The target was the host attachment protein from Dyella.

Target sequence: MNKTVWIVVANRGVARLFQARQPTGPLEELDAFIHPEARLHEQDLVSDRPGRGFDRSGPGSHAEEPDTTMVELETSNFALELSRFLLKGRTDGRFDGLMLIAAPAFLGSLRERLDGPTKGRIMLEVAKNLVHLDAASVRSYLPDRLYSAVAG

Starting binder sequence: DENEEIILEYLRIFNAMYGKRDRRLREFFERYKENPMPPDEVERELKEIMKRFGRKGRRFKKSFEKLLRLIKRREERERQ

Computed backbone of the complex, before any changes:
Amino acid sequence: MNKTVWIVVANRGVARLFQARQPTGPLEELDAFIHPEARLHEQDLVSDRPGRGFDRSGPGSHAEEPDTTMVELETSNFALELSRFLLKGRTDGRFDGLMLIAAPAFLGSLRERLDGPTKGRIMLEVAKNLVHLDAASVRSYLPDRLYSAVAG
Amino acid sequence: DENEEIILEYLRIFNAMYGKRDRRLREFFERYKENPMPPDEVERELKEIMKRFGRKGRRFKKSFEKLLRLIKRREERERQ
Repeated sequence: MNKTVWIVVANRGVARLFQARQPTGPLEELDAFIHPEARLHEQDLVSDRPGRGFDRSGPGSHAEEPDTTMVELETSNFALELSRFLLKGRTDGRFDGLMLIAAPAFLGSLRERLDGPTKGRIMLEVAKNLVHLDAASVRSYLPDRLYSAVAG
Repeated sequence: DENEEIILEYLRIFNAMYGKRDRRLREFFERYKENPMPPDEVERELKEIMKRFGRKGRRFKKSFEKLLRLIKRREERERQ
């Protein structure tokens, strides 16, 4: 019997979702998530939100890169969003198995936010940032046979 | 230009997702690489391309539009 496998390919700013409904063959790309906040400086994000106390900004308030805390917060927010999406996919019965291909730090962040039953569906983890590859190239990083479909 | 590099990064991902199936997307990606365009023009082209996909990629489209809005606001402030 064939399983439905979801394959997530992600980093802290992008997550792409693929599906395989057979143990061999090509991946079907379903959708993607972009977290634009991960690429924007703290200054740009704060400037778009009224009510911040900017009158007290001194010299150097124009940080050229987001500080580590803001980047970690946005990464955590994105990992949480993705984890909630995966939880819903599991409870809705949309996949039987899950494969995670993600940049090393993001893979850790995502795992921390997955619940036990969803972690139990993980068949493979690959600690690589592959968000830029086409589906065929992503497929080449996975085993030739994704699972054993023993014919009856 | 940082804004142009960010837009190009996400267009490259869009092309990786759907470029094999949509010539207009492939050609738009190549045009942007050669001669980057303002965010308004990118947004208009994204909307035309995504019409052919129905509901496919709706999360990607929504978040890309958010990115373009934020970039437009940044550019407006820099001109002021």

All structures and binding outcomes below were predicted by a model's assessment of the interface, not measured.

## Mutant 1: F60H, K66H

In the starting binder, the first parent sequence, helix 4 residue F60 lay against target A32 and I34 and made backbone hydrogen bonds to D31 and A32. Binder K66 touched target P36 and formed a salt bridge with E37. The double histidine mutant scored far below the parent sequence. No reliable binding pose emerged, possibly because nonpolar packing and a charge pair were disturbed together.

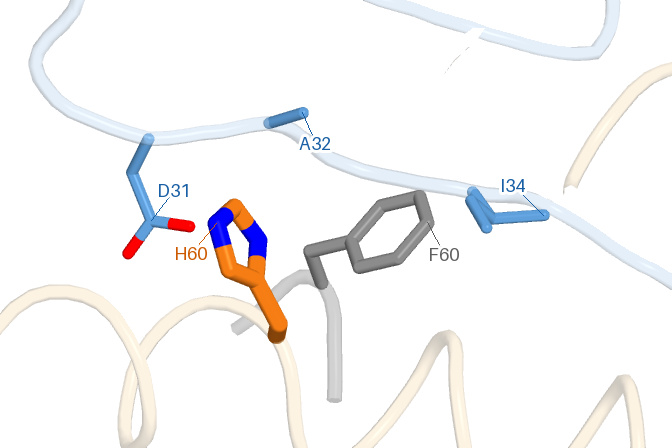
F60H overlaid on the parent pose beside target D31, A32 and I34, with the old side chain gray, the new one orange and target residues blue. Here and below, any dashes link polar atoms that lie close in one sampled model; the text counts only contacts that most of the models share.

## Mutant 2: R59K, F60Y

Binder R59 rested on target D31, F33 and F85 and, like its neighbour F60, hydrogen-bonded to D31 through its backbone. The mutant underperformed in silico. K59 retained only target F33, and Y60 only I34. Losing the hydrogen bonds to this target strand probably mattered, although neither mutation was tested alone.

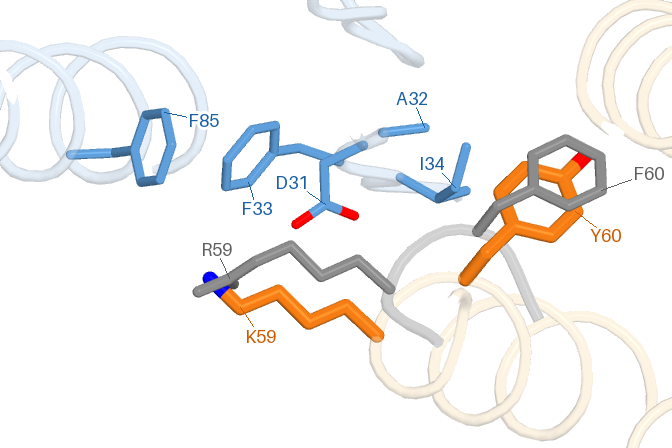
R59K and F60Y with target D31, A32, F33, I34 and F85.

## Mutant 3: E9Q

E9, in binder helix 1, formed a salt bridge with target R39. Its neutral counterpart scored far below the parent sequence. Q9 still hydrogen-bonded to R39, but binder Y10 lost contact with that arginine, while binder R12 and R77 reached target H132 and Q43, respectively. Since glutamine is close to glutamate in size, the negative charge was probably the important feature.

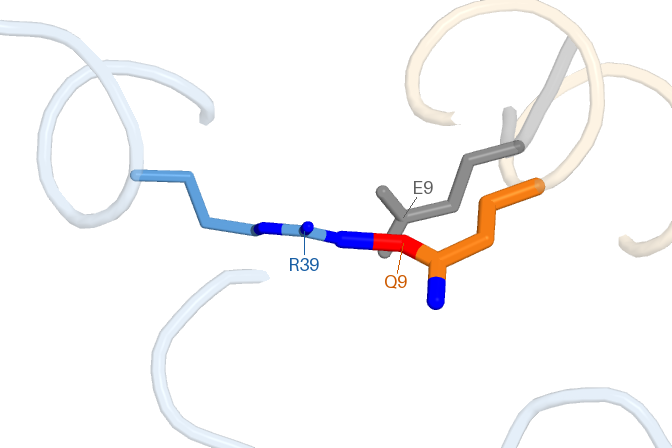
E9Q beside target R39.

## Mutant 4: Y10E, Y18V

In binder helix 1, Y10 covered target V14, I34 and R39, whereas Y18 only grazed target L30 and D31. This pair underperformed by a wide margin in silico, and the binder could not be placed with confidence. A carboxylate would be expected to suit the nonpolar V14 and I34 poorly; any contribution from Y18V was unresolved.

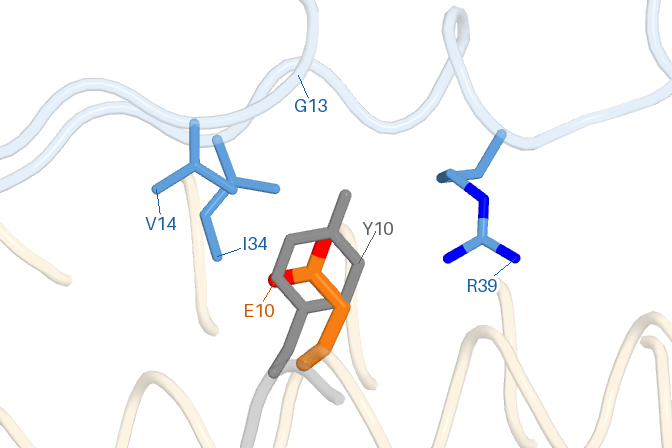
Y10E overlaid on the parent pose with target G13, V14, I34 and R39.

## Mutant 5: Y10M

Methionine replaced the binder tyrosine that lay against target V14, I34 and R39. The mutant scored about level with the parent sequence and was not retained. M10 kept V14 and I34 but lost R39, suggesting that covering the nonpolar patch mattered more than having a ring or hydroxyl.

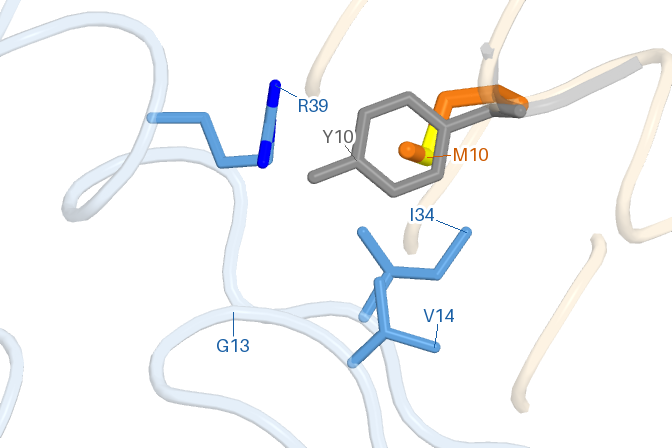
Y10M with target G13, V14, I34 and R39.

## Mutant 6: I13F, R74T

Binder I13, in helix 1, touched target V14, and binder R74, in helix 4, formed a salt bridge with target D44. Together the mutations scored far below the parent sequence. F13 reached target R16 as well as V14, but T74 made no lasting contact. The lost charge pair or the bulkier ring could have been responsible.

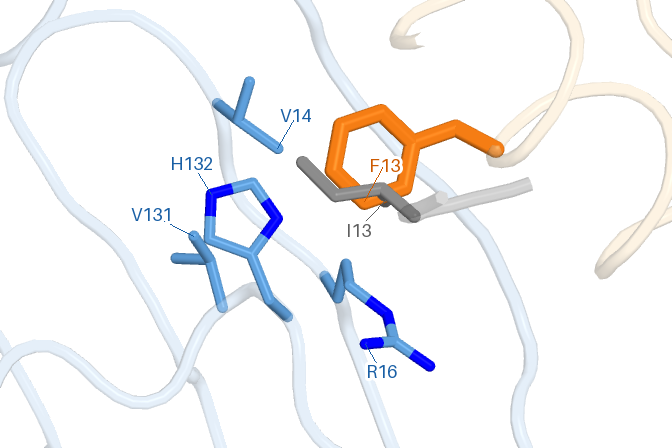
I13F with target V14, R16, V131 and H132.

## Mutant 7: F64M

F64, in binder helix 4, made only marginal contact with target I34. Methionine performed comparably in silico, and the parent sequence was kept. M64 settled against I34, so this position appeared to accept either hydrophobic side chain without benefiting from the closer fit.

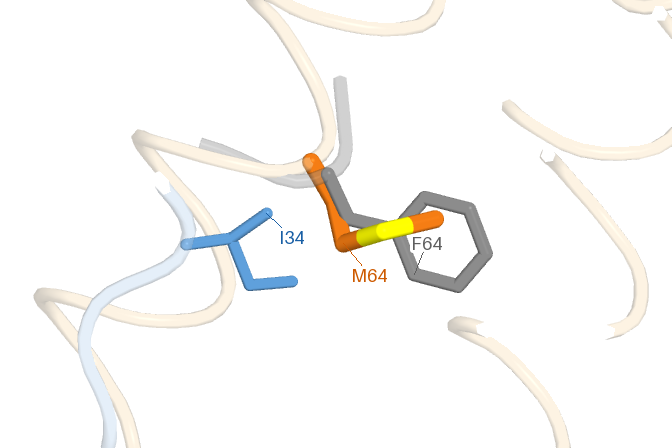
F64M beside target I34.

## Mutant 8: G57V

Binder loop residue G57 brushed target L30 and D31. With valine there, the score was essentially unchanged, and the mutation was not carried forward. V57 had no persistent target contact, consistent with a peripheral position.

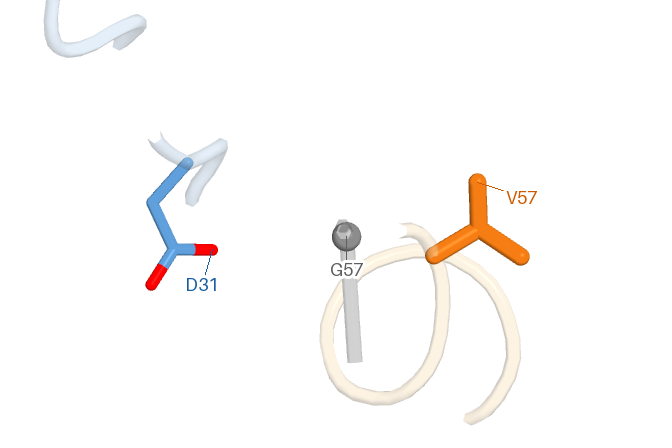
G57V near target D31.

## Mutant 9: I6G, K66Y

Binder I6, in helix 1, lightly touched target R39, while binder K66 engaged target P36 and E37. The mutant fell far below the parent sequence in score and yielded no dependable pose. Tyrosine could not preserve the salt bridge to E37, and glycine may have loosened helix 1, but these effects were not separated.

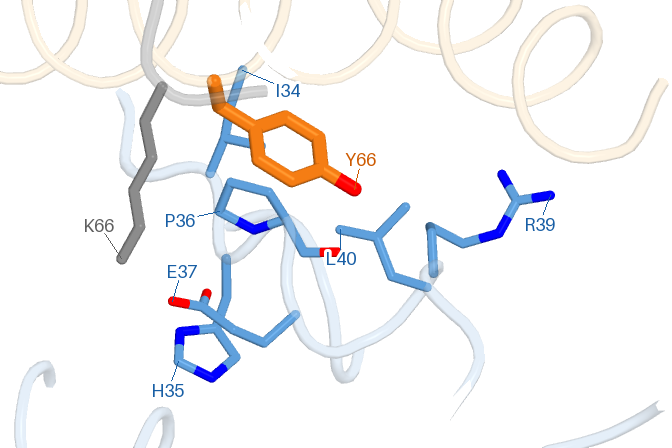
K66Y overlaid on the parent pose near target I34, P36, E37 and L40.

## Mutant 10: G57K, F60M

Binder G57 lay at the fringe of target L30 and D31, and binder F60 contacted target D31, A32 and I34. The combination scored below the parent sequence. K57 found no stable partner, and M60 kept the packing against A32 and I34 but lost the backbone hydrogen bonds. That loss was a plausible cause, although an effect of the lysine could not be excluded.

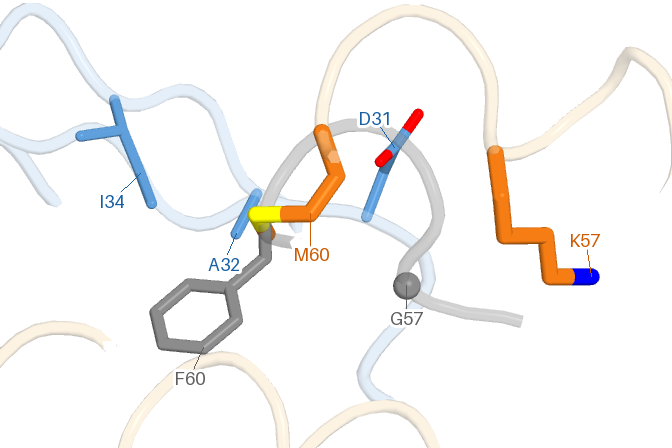
F60M and G57K with target D31, A32 and I34.

## Mutant 11: M17R, L67F

M17, in binder helix 1, lay across target R16, E29 and A32, and L67, in binder helix 4, met target P36. In silico, the mutant greatly underperformed. R17 instead touched target L30 and hydrogen-bonded to its backbone, while F67 contacted target P36 and L40. A charged residue may have fitted the methionine site poorly, or the larger ring may have shifted the binder.

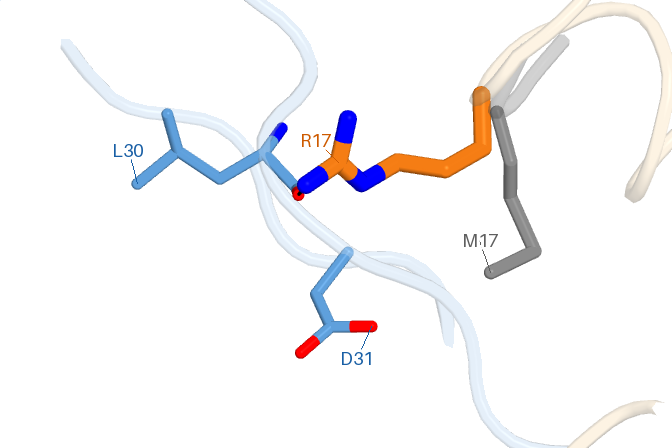
M17R near target L30 and D31, with the parent binder overlaid on the mutant pose.

## Mutant 12: I6M

Binder I6 scarcely reached target R39. Its replacement by methionine scored below the parent sequence. M6 lay against target R39 and L40, and binder Y10 lost its contact with R39. Because Y10M had shed that contact without penalty, the contacts did not readily explain the decline.

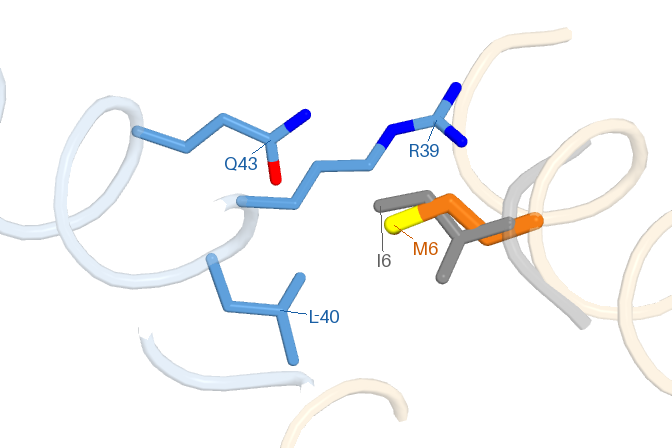
I6M with target R39, L40 and Q43.

## Mutant 13: Y10E

Glutamate again replaced binder Y10 over target V14, I34 and R39, this time alone. The mutant scored far below the parent sequence, with no well-defined pose. Y10E was therefore sufficient for a drop like that of mutant 4. Given the tolerance of methionine, the likely cause was a charge placed on a nonpolar patch, despite the nearby R39.

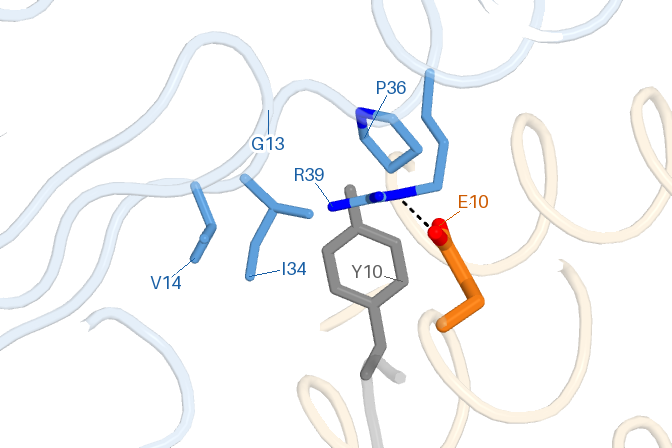
Y10E with target G13, V14, I34, P36 and R39.

## Mutant 14: Y10Q, R59K

Binder Y10 contacted target V14, I34 and R39, and binder R59 contacted target D31, F33 and F85. Changing both produced a mutant that severely underperformed in silico, and its placement on the target was uncertain. A need for hydrophobicity at position 10 would fit this and the earlier results, although R59K may have contributed.

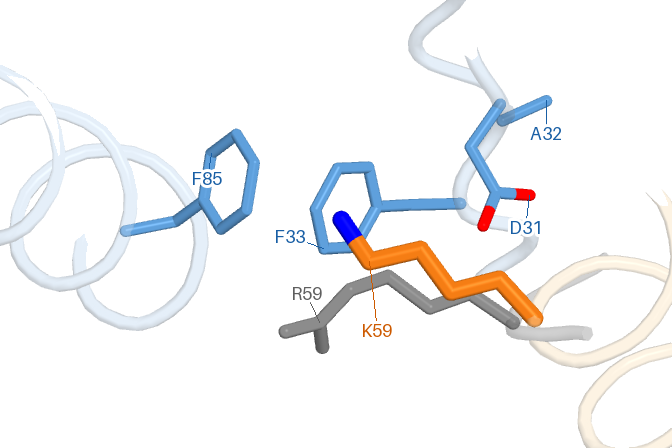
R59K overlaid on the parent pose with target D31, A32, F33 and F85.

## Mutant 15: K56A, S63G

Binder loop residue K56 skimmed target L30. S63, in binder helix 4, sat against target I34 and hydrogen-bonded to its backbone. The mutant scored far above the parent sequence and replaced it. A56 made no consistent contact, and G63 only grazed target I34 and P36, so new contacts at these sites did not explain the gain. Removing the serine side chain may have let helix 4 seat more closely, but neither mutation could be credited separately.

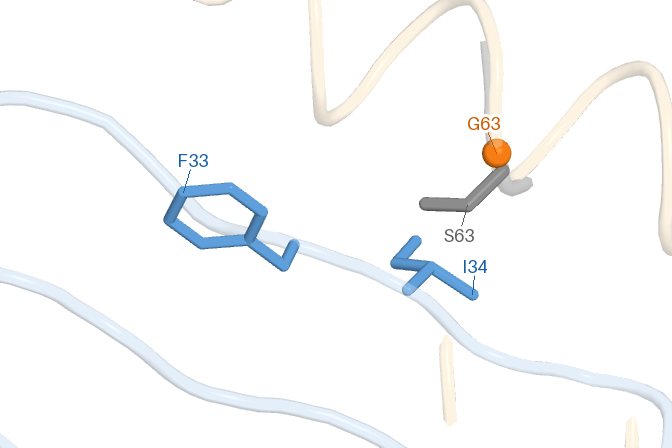
S63G with target F33 and I34.

## Mutant 16: R59A

In the new parent sequence, binder R59 still rested on target D31, F33 and F85. Truncation to alanine scored about the same and was not adopted. A59 touched F33 and made a backbone hydrogen bond to D31, while binder Y10 lost target V14. The long, positive side chain thus seemed dispensable in this background.

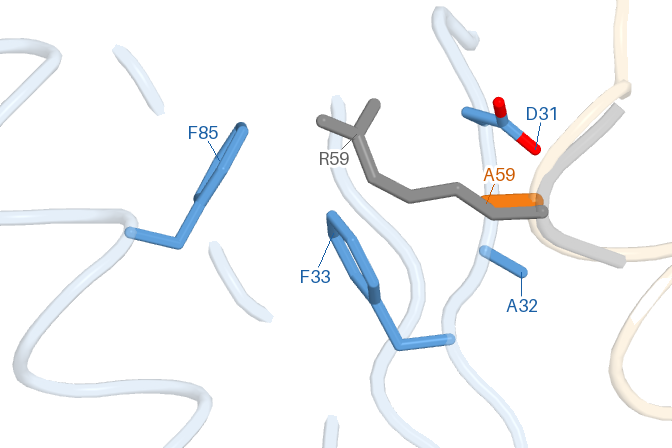
R59A with target D31, A32, F33 and F85.

## Mutant 17: E9Q, R59E

Binder E9 paired with target R39, and binder R59 lay over target D31, F33 and F85. The result was a score far below that of the parent sequence. Q9 kept only a hydrogen bond to R39, and E59 contacted D31 and F33 but approached the like-charged target E81. Binder I6, Y10 and M17 also lost some packing. E9Q alone had caused a large drop in the starting binder and probably sufficed here, though repulsion may have added to it.

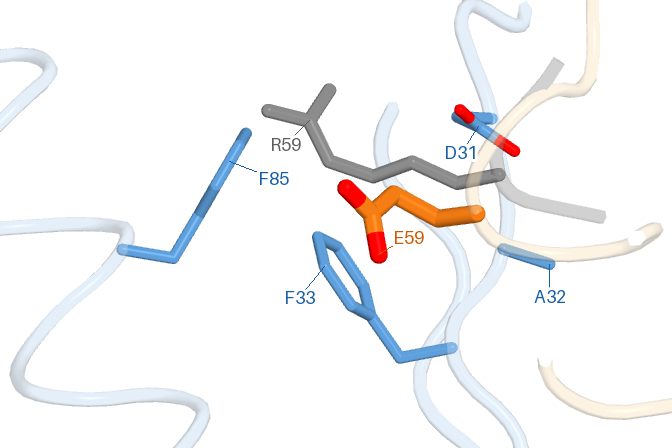
R59E with target D31, A32, F33 and F85.

## Mutant 18: E2A

E2, near the start of binder helix 1, hydrogen-bonded to target S47. The alanine mutant outperformed the parent sequence in silico and was carried forward. A2 lay against target Q43, while binder I6 lost target R39 and binder Y10 lost target V14. A small, uncharged residue may have fitted this edge more easily, but the contacts offered no clear explanation.

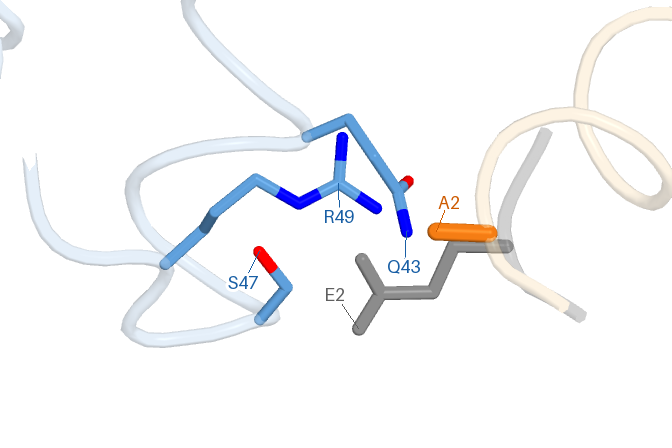
E2A with target Q43, S47 and R49.

## Mutant 19: A16F

A16, in binder helix 1, made glancing contact with target R16, H132, L133 and D134. Phenylalanine here scored below the parent sequence. F16 pressed against L133 and D134, and helix 1 gained other contacts, but binder M17 lost target R16, and binder R59 and F60 lost their backbone hydrogen bonds to target D31. The ring may have tilted the binder away from that strand.

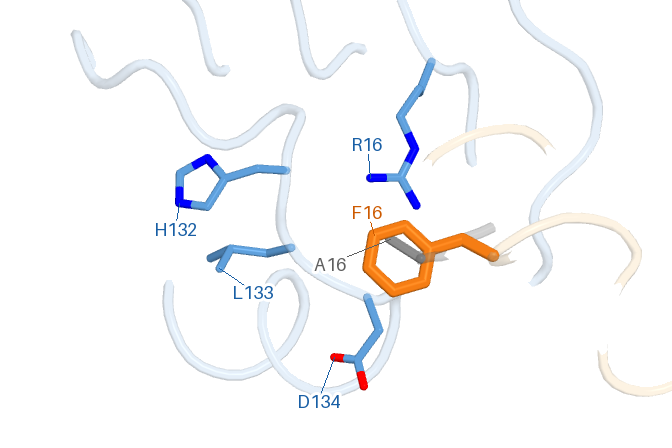
A16F with target R16, H132, L133 and D134.

## Final design and target preferences

The best design carried E2A, K56A and S63G. It scored far above the starting binder and had a confidently predicted interface.

Final binder sequence: DANEEIILEYLRIFNAMYGKRDRRLREFFERYKENPMPPDEVERELKEIMKRFGRAGRRFKKGFEKLLRLIKRREERERQ

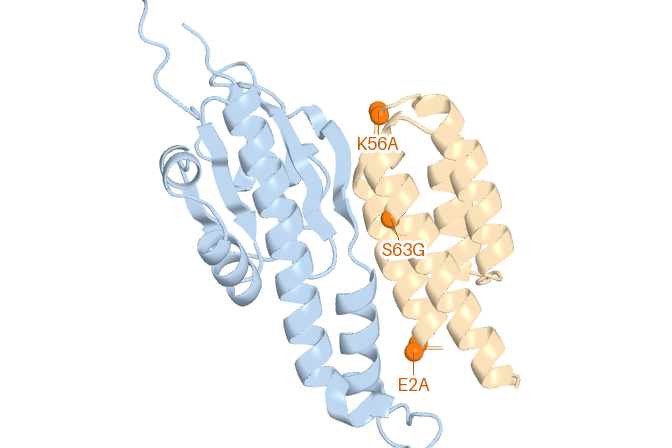
The final complex, with the target pale blue, the binder pale orange and side chains that differ from the start as orange spheres.

The predicted interface was carried by binder helices 1 and 4. On helix 1, the predictions favored a negative charge at position 9 to pair with target R39, and a large hydrophobic residue, tyrosine or methionine, at position 10 beside target I34. On helix 4, the best designs kept F60, which covered target A32 and I34 while its backbone bonded to the target strand.

They also kept nonpolar binder I13 and M17 against the target's strands, binder L67 and L70 against target P36 and L40, and salt bridges from binder K66 and R74 to target E37 and D44, respectively. These positions, like F60, were mutated only in pairs or not at all, so their individual importance remained uncertain.

Small residues were favored at binder position 2 and, as a pair, at 56 and 63, whereas positions 57, 59 and 64 each tolerated a substitution. The predictions argued against neutralizing position 9, placing an acidic or probably any strongly polar residue at 10, and introducing methionine at 6 or phenylalanine at 16, both of which added local contacts yet lowered predicted binding.